Mutating a minibinder against a bacterial monooxygenase

The target is the antibiotic biosynthesis monooxygenase of Paenibacillus terrigena.

Target sequence: MIVVTNTIQIRKGHGESIAERFQNPKGVHHMPGFISMELWLTQNLEECDEIKVNTTWENREAFDGWVKSDSFKQSHGDRNKAQAERSENTADGSEEGPIILGNKISMHTVLFTVDAEPVKA

Starting binder sequence: MSEAERLIREGRELLEEYAPDDPDARRLFRSSVRNLRENGSSGDEEERGRLFMFSIKQYLDFFLPD

Structure prediction before any mutation:
């Protein structure tokens, strides 16, 4: 079992709105061996916001399968229409430039998990 | 041409096709290229290429309009 983490730096104040875009996956959640995705918002930052997109896969082969696929195409149907609308003018893009500042990706092998145990008083 | 340069060309073409004139896509692309090149001395070259393509395809999966 592996976790692939995309750590994304975002213009301050926009982290939660960017994270919301991940609530509605278009294809990845249907991929063989996909287990889950978890969105984290990093706390206590001063100069920017930061999110971590954690995807958990059964194994490396499942992750590789998604990277090789074009699953984003299958979910969108008619891409020409969507591309034209996005290029023409999305109101959110007025004068500010990019909201995403950068990213880094790391891959992790899950060695083991220890679950919470109910504690009785 | 190196594997890294081939992947960089492929990623650019995907974003130009599916997210043209998208400032966030351009910044993500530049960041992904930097990551691919800066980590060249550590880890597996094939793995770095996979993570580069993952960055591009994850953006497309979640940020394209419906």
């Amino acid at each position: 079992m592996i976790v692939v983490t995309n750590t994304i730096q975002i213009r301050k104040g926009h982290g939660e709105s960017i994270a919301e875009r991940f609530q509605n996956p278009k294809g990845v959640h249907h991929m063989p061996g996909f287990i889950s995705m978890e969105l984290w918002l990093t706390q206590n930052l001063e100069e920017c916001d930061e999110i971590k997109v954690n995807t958990t896969w059964e194994n490396r082969e499942a992750f590789d399968g998604w990277v090789k696929s074009d699953s984003f195409k299958q979910s969108h149907g008619d891409r020409n229409k969507a591309q034209a609308e996005r290029s023409e003018n999305t109101a959110d893009g007025s004068e500010e430039g990019p909201i995403i500042l950068g990213n880094k990706i790391s891959m992790h092998t899950v060695l083991f998990t220890v679950d919470a145990e109910p504690v009785k008083a | 041409m190196s594997e890294a340069e081939r992947l960089i060309r492929e990623g650019r073409e995907l974003l130009e096709e599916y997210a043209p004139d998208d400032p966030d896509a351009r910044r993500l692309f530049r960041s992904s290229v930097r990551n691919l090149r800066e980590n060249g001395s550590s880890g597996d070259e094939e793995e770095r290429g996979r993570l580069f393509m993952f960055s591009i395809k994850q953006y497309l999966d979640f940020f394209l309009p419906d």

Every structure and binding effect described here is computed rather than measured.

1. Binder E17 has no lasting target contact, while binder F63 rests against target I18, R21 and F22. Does E17V+F63Y hurt binding? Prediction: No, binding is essentially unchanged. The valine reaches target R79, and the tyrosine keeps I18 and R21 but leaves F22. The starting binder remains the parent sequence.

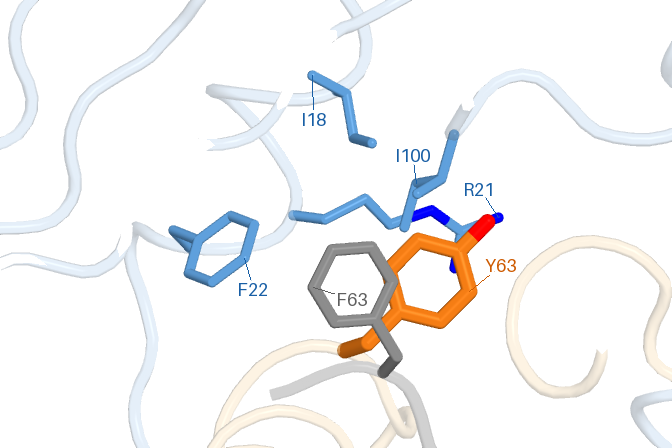
F63Y beside target I18, R21 and F22, with the old side chain gray, the new one orange and target residues blue. Only one of the repeated predictions is pictured each time, with dashes for its possible hydrogen bonds; some don't hold up in repeat predictions, and the text doesn't count them.

2. Binder R27, in helix 2, lies against target P98 and L101. Would the R27M variant hurt the binder's grip? Prediction: No, binding should hold steady. Methionine touches the same pair, suggesting that the charge is dispensable. The parent sequence stays.

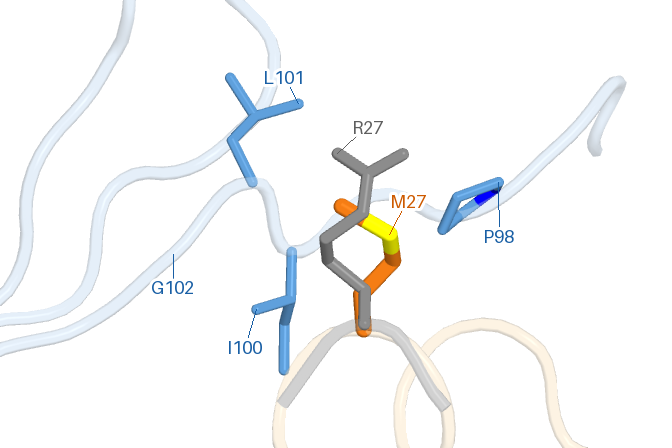
R27M beside target P98 and L101.

3. Binder Y18 touches target F72, K73 and R79. Binder N35 and S55 hydrogen-bond to target N103, the former also to K104. Is Y18Q+N35W+S55I likely to make the binder stickier? Prediction: No, likely unchanged. The binder shifts, with glutamine bonding to the target F72 backbone and both hydrophobic replacements meeting target I105. Lost contacts at target P98 and I99 may offset this, and the mutations are dropped.

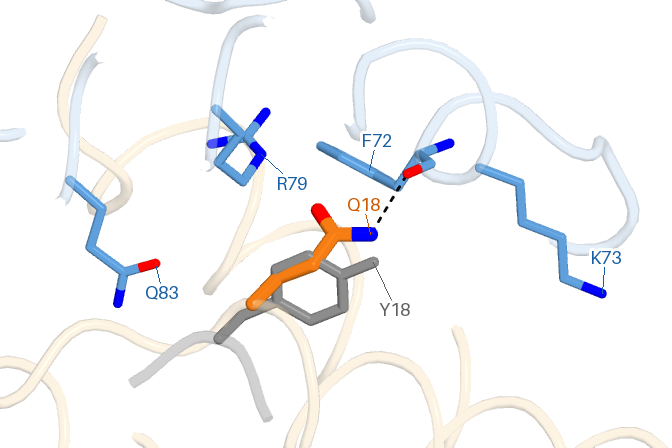
Y18Q beside target F72, K73 and R79.

4. Binder L28 touches target N103, while binder E47 forms a salt bridge with target R60 and touches M107. Can you tell me whether L28K+E47P damages the interface? Prediction: Yes, binding likely suffers greatly. Both replacements only graze the target. Proline, lacking a backbone amide hydrogen, may disturb helix 3, though the lysine could share the blame. Neither is kept.

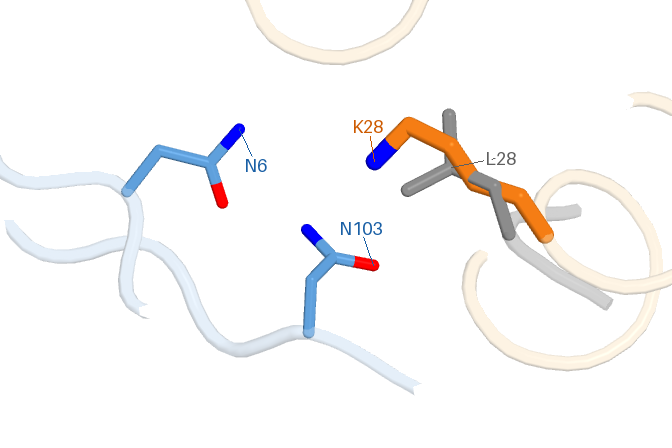
L28K beside target N6 and N103.

5. Binder D24 sits against the target's P98–I100 loop, hydrogen-bonding to its backbone, and binder E47 pairs with target R60. Does D24A+E47P hurt binding? Prediction: Yes, it hurts badly. Alanine retains only a contact with target I100, and proline finds no stable partner. The lost bonds and a disturbed helix are both plausible causes. The parent sequence stays.

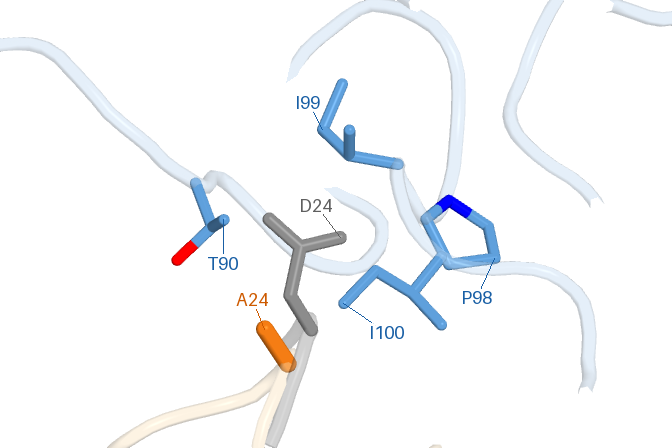
D24A beside target P98, I99 and I100.

6. Binder E47 meets target R60 and M107, while binder Q58 hydrogen-bonds to target N6 and touches F22. Would E47I+Q58L hurt the binder's grip? Prediction: No, binding should hold steady. Both replacements keep those neighbors, and leucine adds target W66. The variant is set aside, but it suggests that losing the salt bridge does not explain the proline results.

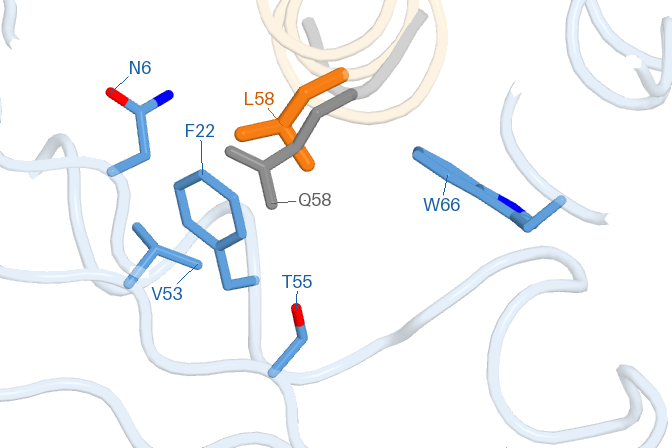
Q58L beside target N6, F22 and W66.

7. Binder N35 bonds to target N103 and K104, and binder F54 nestles among target V4, F63, W66, V67 and I105. Binder K57 pairs with target D70 and bonds to the V67 and S69 backbone. Is N35D+F54W+K57L likely to make the binder stickier? Prediction: No, likely less sticky. Tryptophan reaches further, to target T5, N6 and T55, but the other two positions lose their polar bonds. That loss or crowding by the larger ring may be responsible. None is kept.

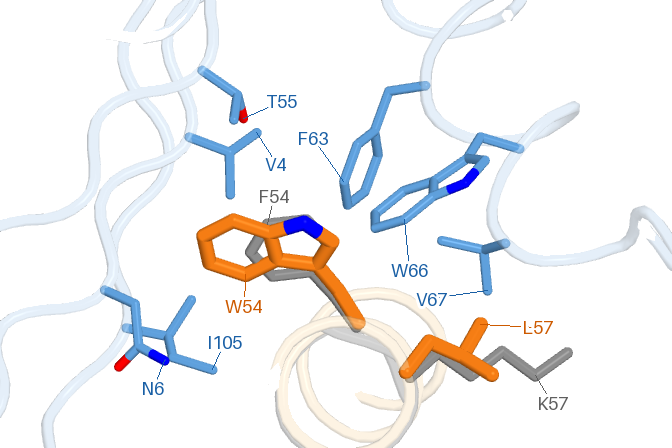
F54W+K57L beside target V4, F63, W66, V67 and I105.

8. Binder P23 touches target P98, and binder L51 touches target F63 and I105. Can you tell me whether P23I+L51M damages the interface? Prediction: No, binding likely holds. Isoleucine adds target G97, while methionine exchanges target F63 for M107, apparently an even trade. The parent sequence stays.

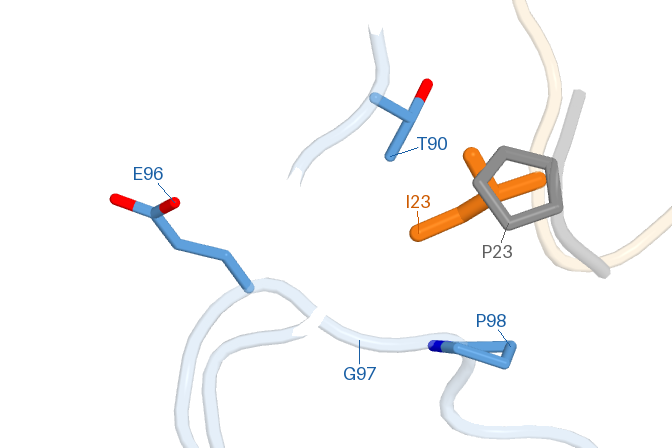
P23I beside target G97 and P98.

9. Binder F62, late in helix 3, contacts target F22, P25, V28 and M37. Does F62I hurt binding? Prediction: No, binding is essentially unchanged. Isoleucine keeps only target P25 and M37, so the aromatic ring seems unnecessary. The mutation is not adopted.

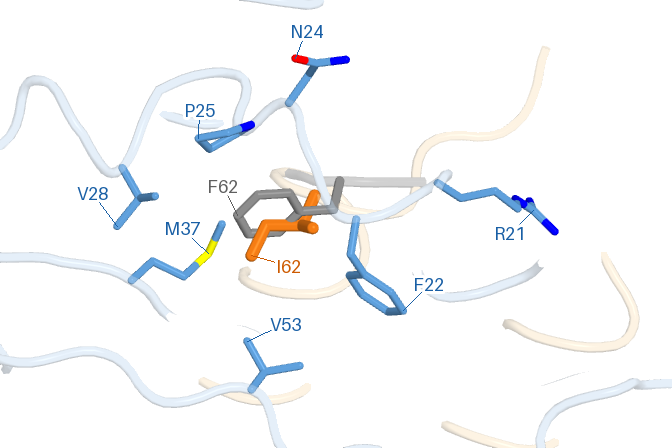
F62I beside target F22, P25, V28 and M37.

10. Binder D61, in helix 3, bonds to the target G27 backbone and touches W66 and F72. Would D61E hurt the binder's grip? Prediction: No, it would improve it. Glutamate hydrogen-bonds to the backbone of target K26, G27 and V28, and to S71. Its extra carbon probably brings the carboxylate within better reach of that loop. This variant becomes the parent sequence.

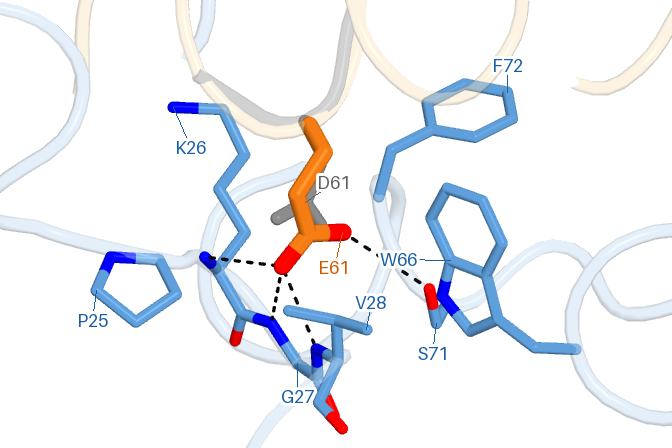
D61E beside target K26, G27, V28 and S71.

11. Binder R27 touches target P98 and L101, binder R48 has no regular partner, and binder D66 forms a salt bridge with target K26. Is R27A+R48W+D66Q likely to make the binder stickier? Prediction: No, likely unchanged. Alanine keeps target P98, while tryptophan and glutamine merely brush the target. The terminal salt bridge appears expendable, and the parent sequence stays.

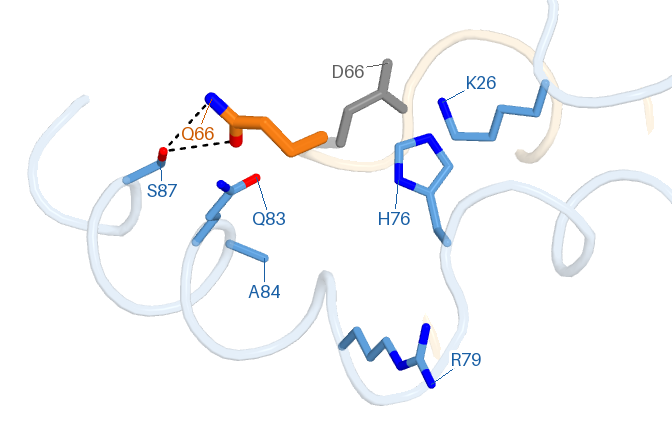
D66Q beside target K26 and H76.

12. Binder F54 occupies the hydrophobic patch around target W66, and binder L64 contacts target K26. Can you tell me whether F54L+L64D damages the interface? Prediction: Yes, binding likely suffers. The smaller leucine loses target V4 and V67, and the aspartate's backbone bonds to target R21. An underfilled patch is a plausible cause, although neither mutation is tested alone. Both are dropped.

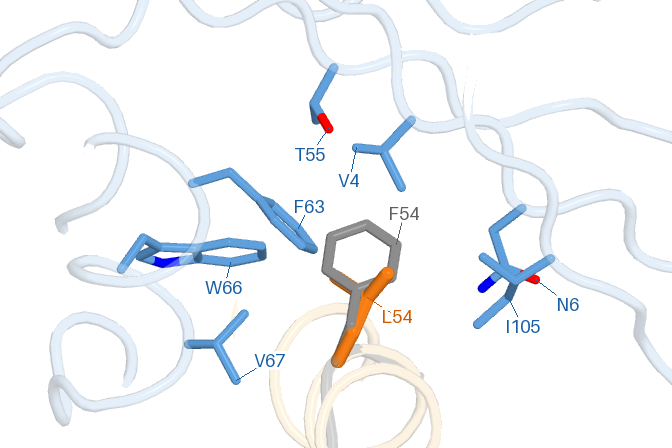
F54L beside target V4, F63, W66, V67 and I105.

13. Binder S31 touches target G102 and bonds to both the backbone and side chain of target N103. Binder F63 meets target I18, R21 and F22. Does S31D+F63Y hurt binding? Prediction: Yes, severely. Aspartate keeps only the backbone bond, while tyrosine bonds to target R21 and leaves F22. Since variant 1 tolerates F63Y, the likelier cause is a charge in a site suited to small, neutral serine. The parent sequence stays.

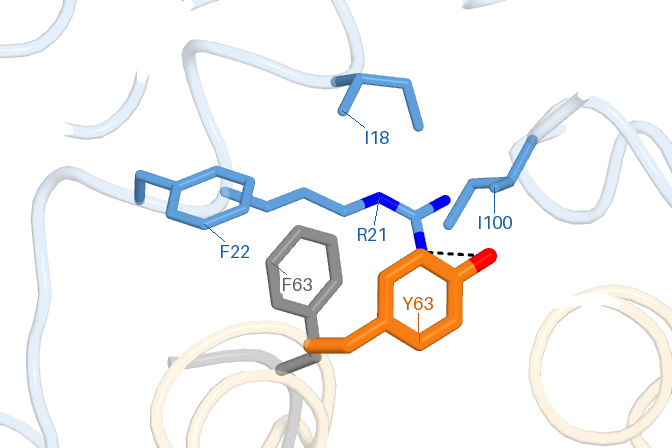
F63Y beside target I18, R21 and F22.

14. Binder F62 touches target F22, N24, P25 and M37, binder F63 touches target I18, R21 and F22, and binder D66 pairs with target K26. Would F62Y+F63L+D66Q hurt the binder's grip? Prediction: No, it would improve it. Tyrosine hydrogen-bonds to the target P25 backbone, leucine rests on target R21 and F22 with a backbone bond to R21, and glutamine makes little contact. The added bonds may help, but credit cannot be divided. All three enter the parent sequence.

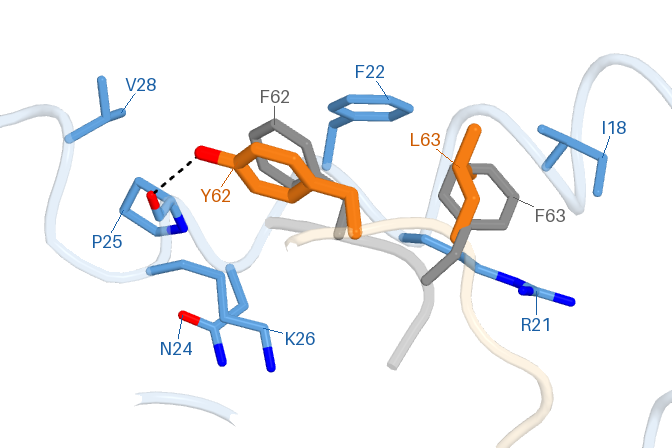
F62Y+F63L beside target R21, F22, P25 and K26.

15. Binder N35 bonds to the target N103 backbone, and binder E47 pairs with target R60. Is N35Q+E47L likely to make the binder stickier? Prediction: Yes, likely stickier. Glutamine lies along target K104 and I105, bonding to the latter's backbone, while leucine meets target R60 and M107. Longer reach and added nonpolar contact may both suit this target strand. Both mutations are carried forward.

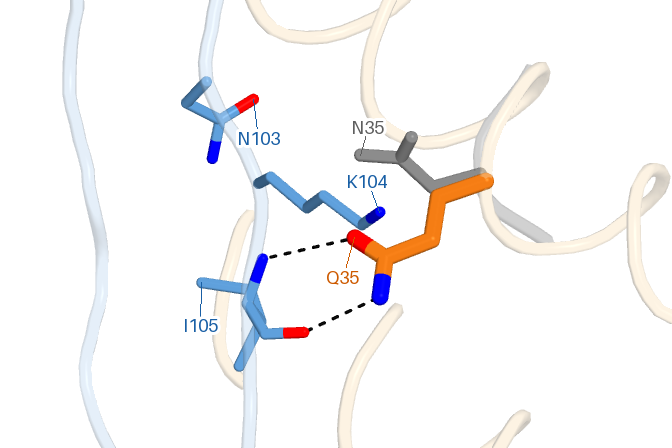
N35Q beside target N103, K104 and I105.

16. Binder E61 now hydrogen-bonds to target S71, S75 and the F72 backbone, and binder L63 contacts target R21 and F22. Can you tell me whether E61N+L63E damages the interface? Prediction: Yes, binding likely suffers greatly. The shorter asparagine stays near target K26 and W66 but loses those bonds, and the new glutamate touches only target N24. Either loss could loosen this end of helix 3. Neither mutation is kept.

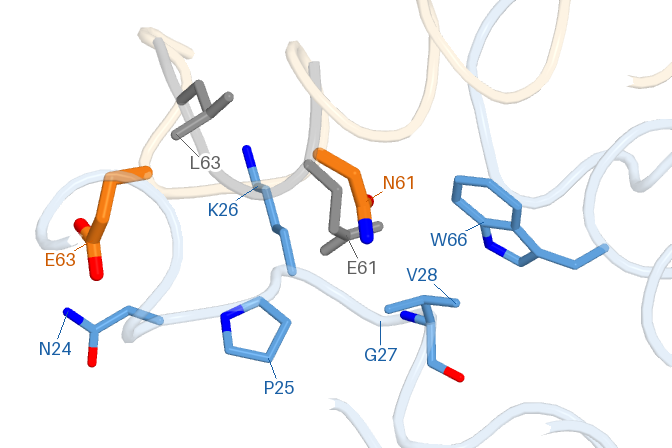
E61N+L63E beside target N24, K26 and W66, with the old binder overlaid on the new pose.

The best design carries N35Q+E47L+D61E+F62Y+F63L+D66Q and is predicted to bind far better than the start, with a confidently modelled interface.

Final binder sequence: MSEAERLIREGRELLEEYAPDDPDARRLFRSSVRQLRENGSSGDEELRGRLFMFSIKQYLEYLLPQ

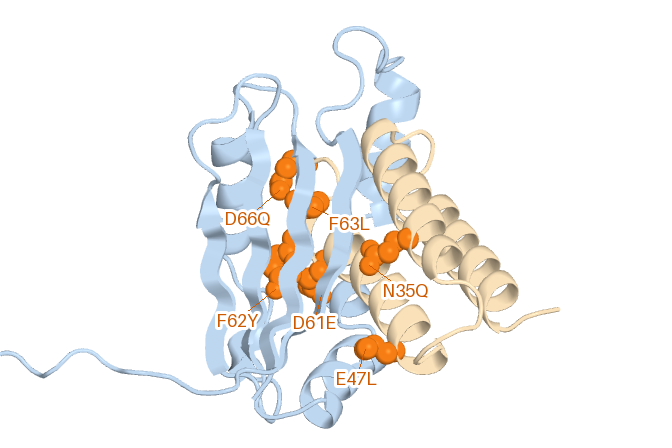
The final complex, with the target pale blue, the binder pale orange and the mutated side chains as orange spheres.

What does this target want from a binder? In helix 3, the predictions favor phenylalanine at 54 against target V4, F63, W66, V67 and I105, lysine at 57 near target D70, and glutamate at 61, the only gain traced to a single mutation. Tyrosine at 62 and leucine at 63 are favored beside target R21–K26, as a set with glutamine at 66. In helix 2, they favor side chains that hydrogen-bond to the target backbone: aspartate at 24, serine at 31 and glutamine at 35, the last together with leucine at 47 in helix 3.

The predictions argue most against proline at binder position 47 and aspartate at 31. Resizing binder F54, or introducing D24A, L28K, N35D, K57L, E61N, L63E or L64D, also accompanies weaker predicted binding, though each is seen only in combination.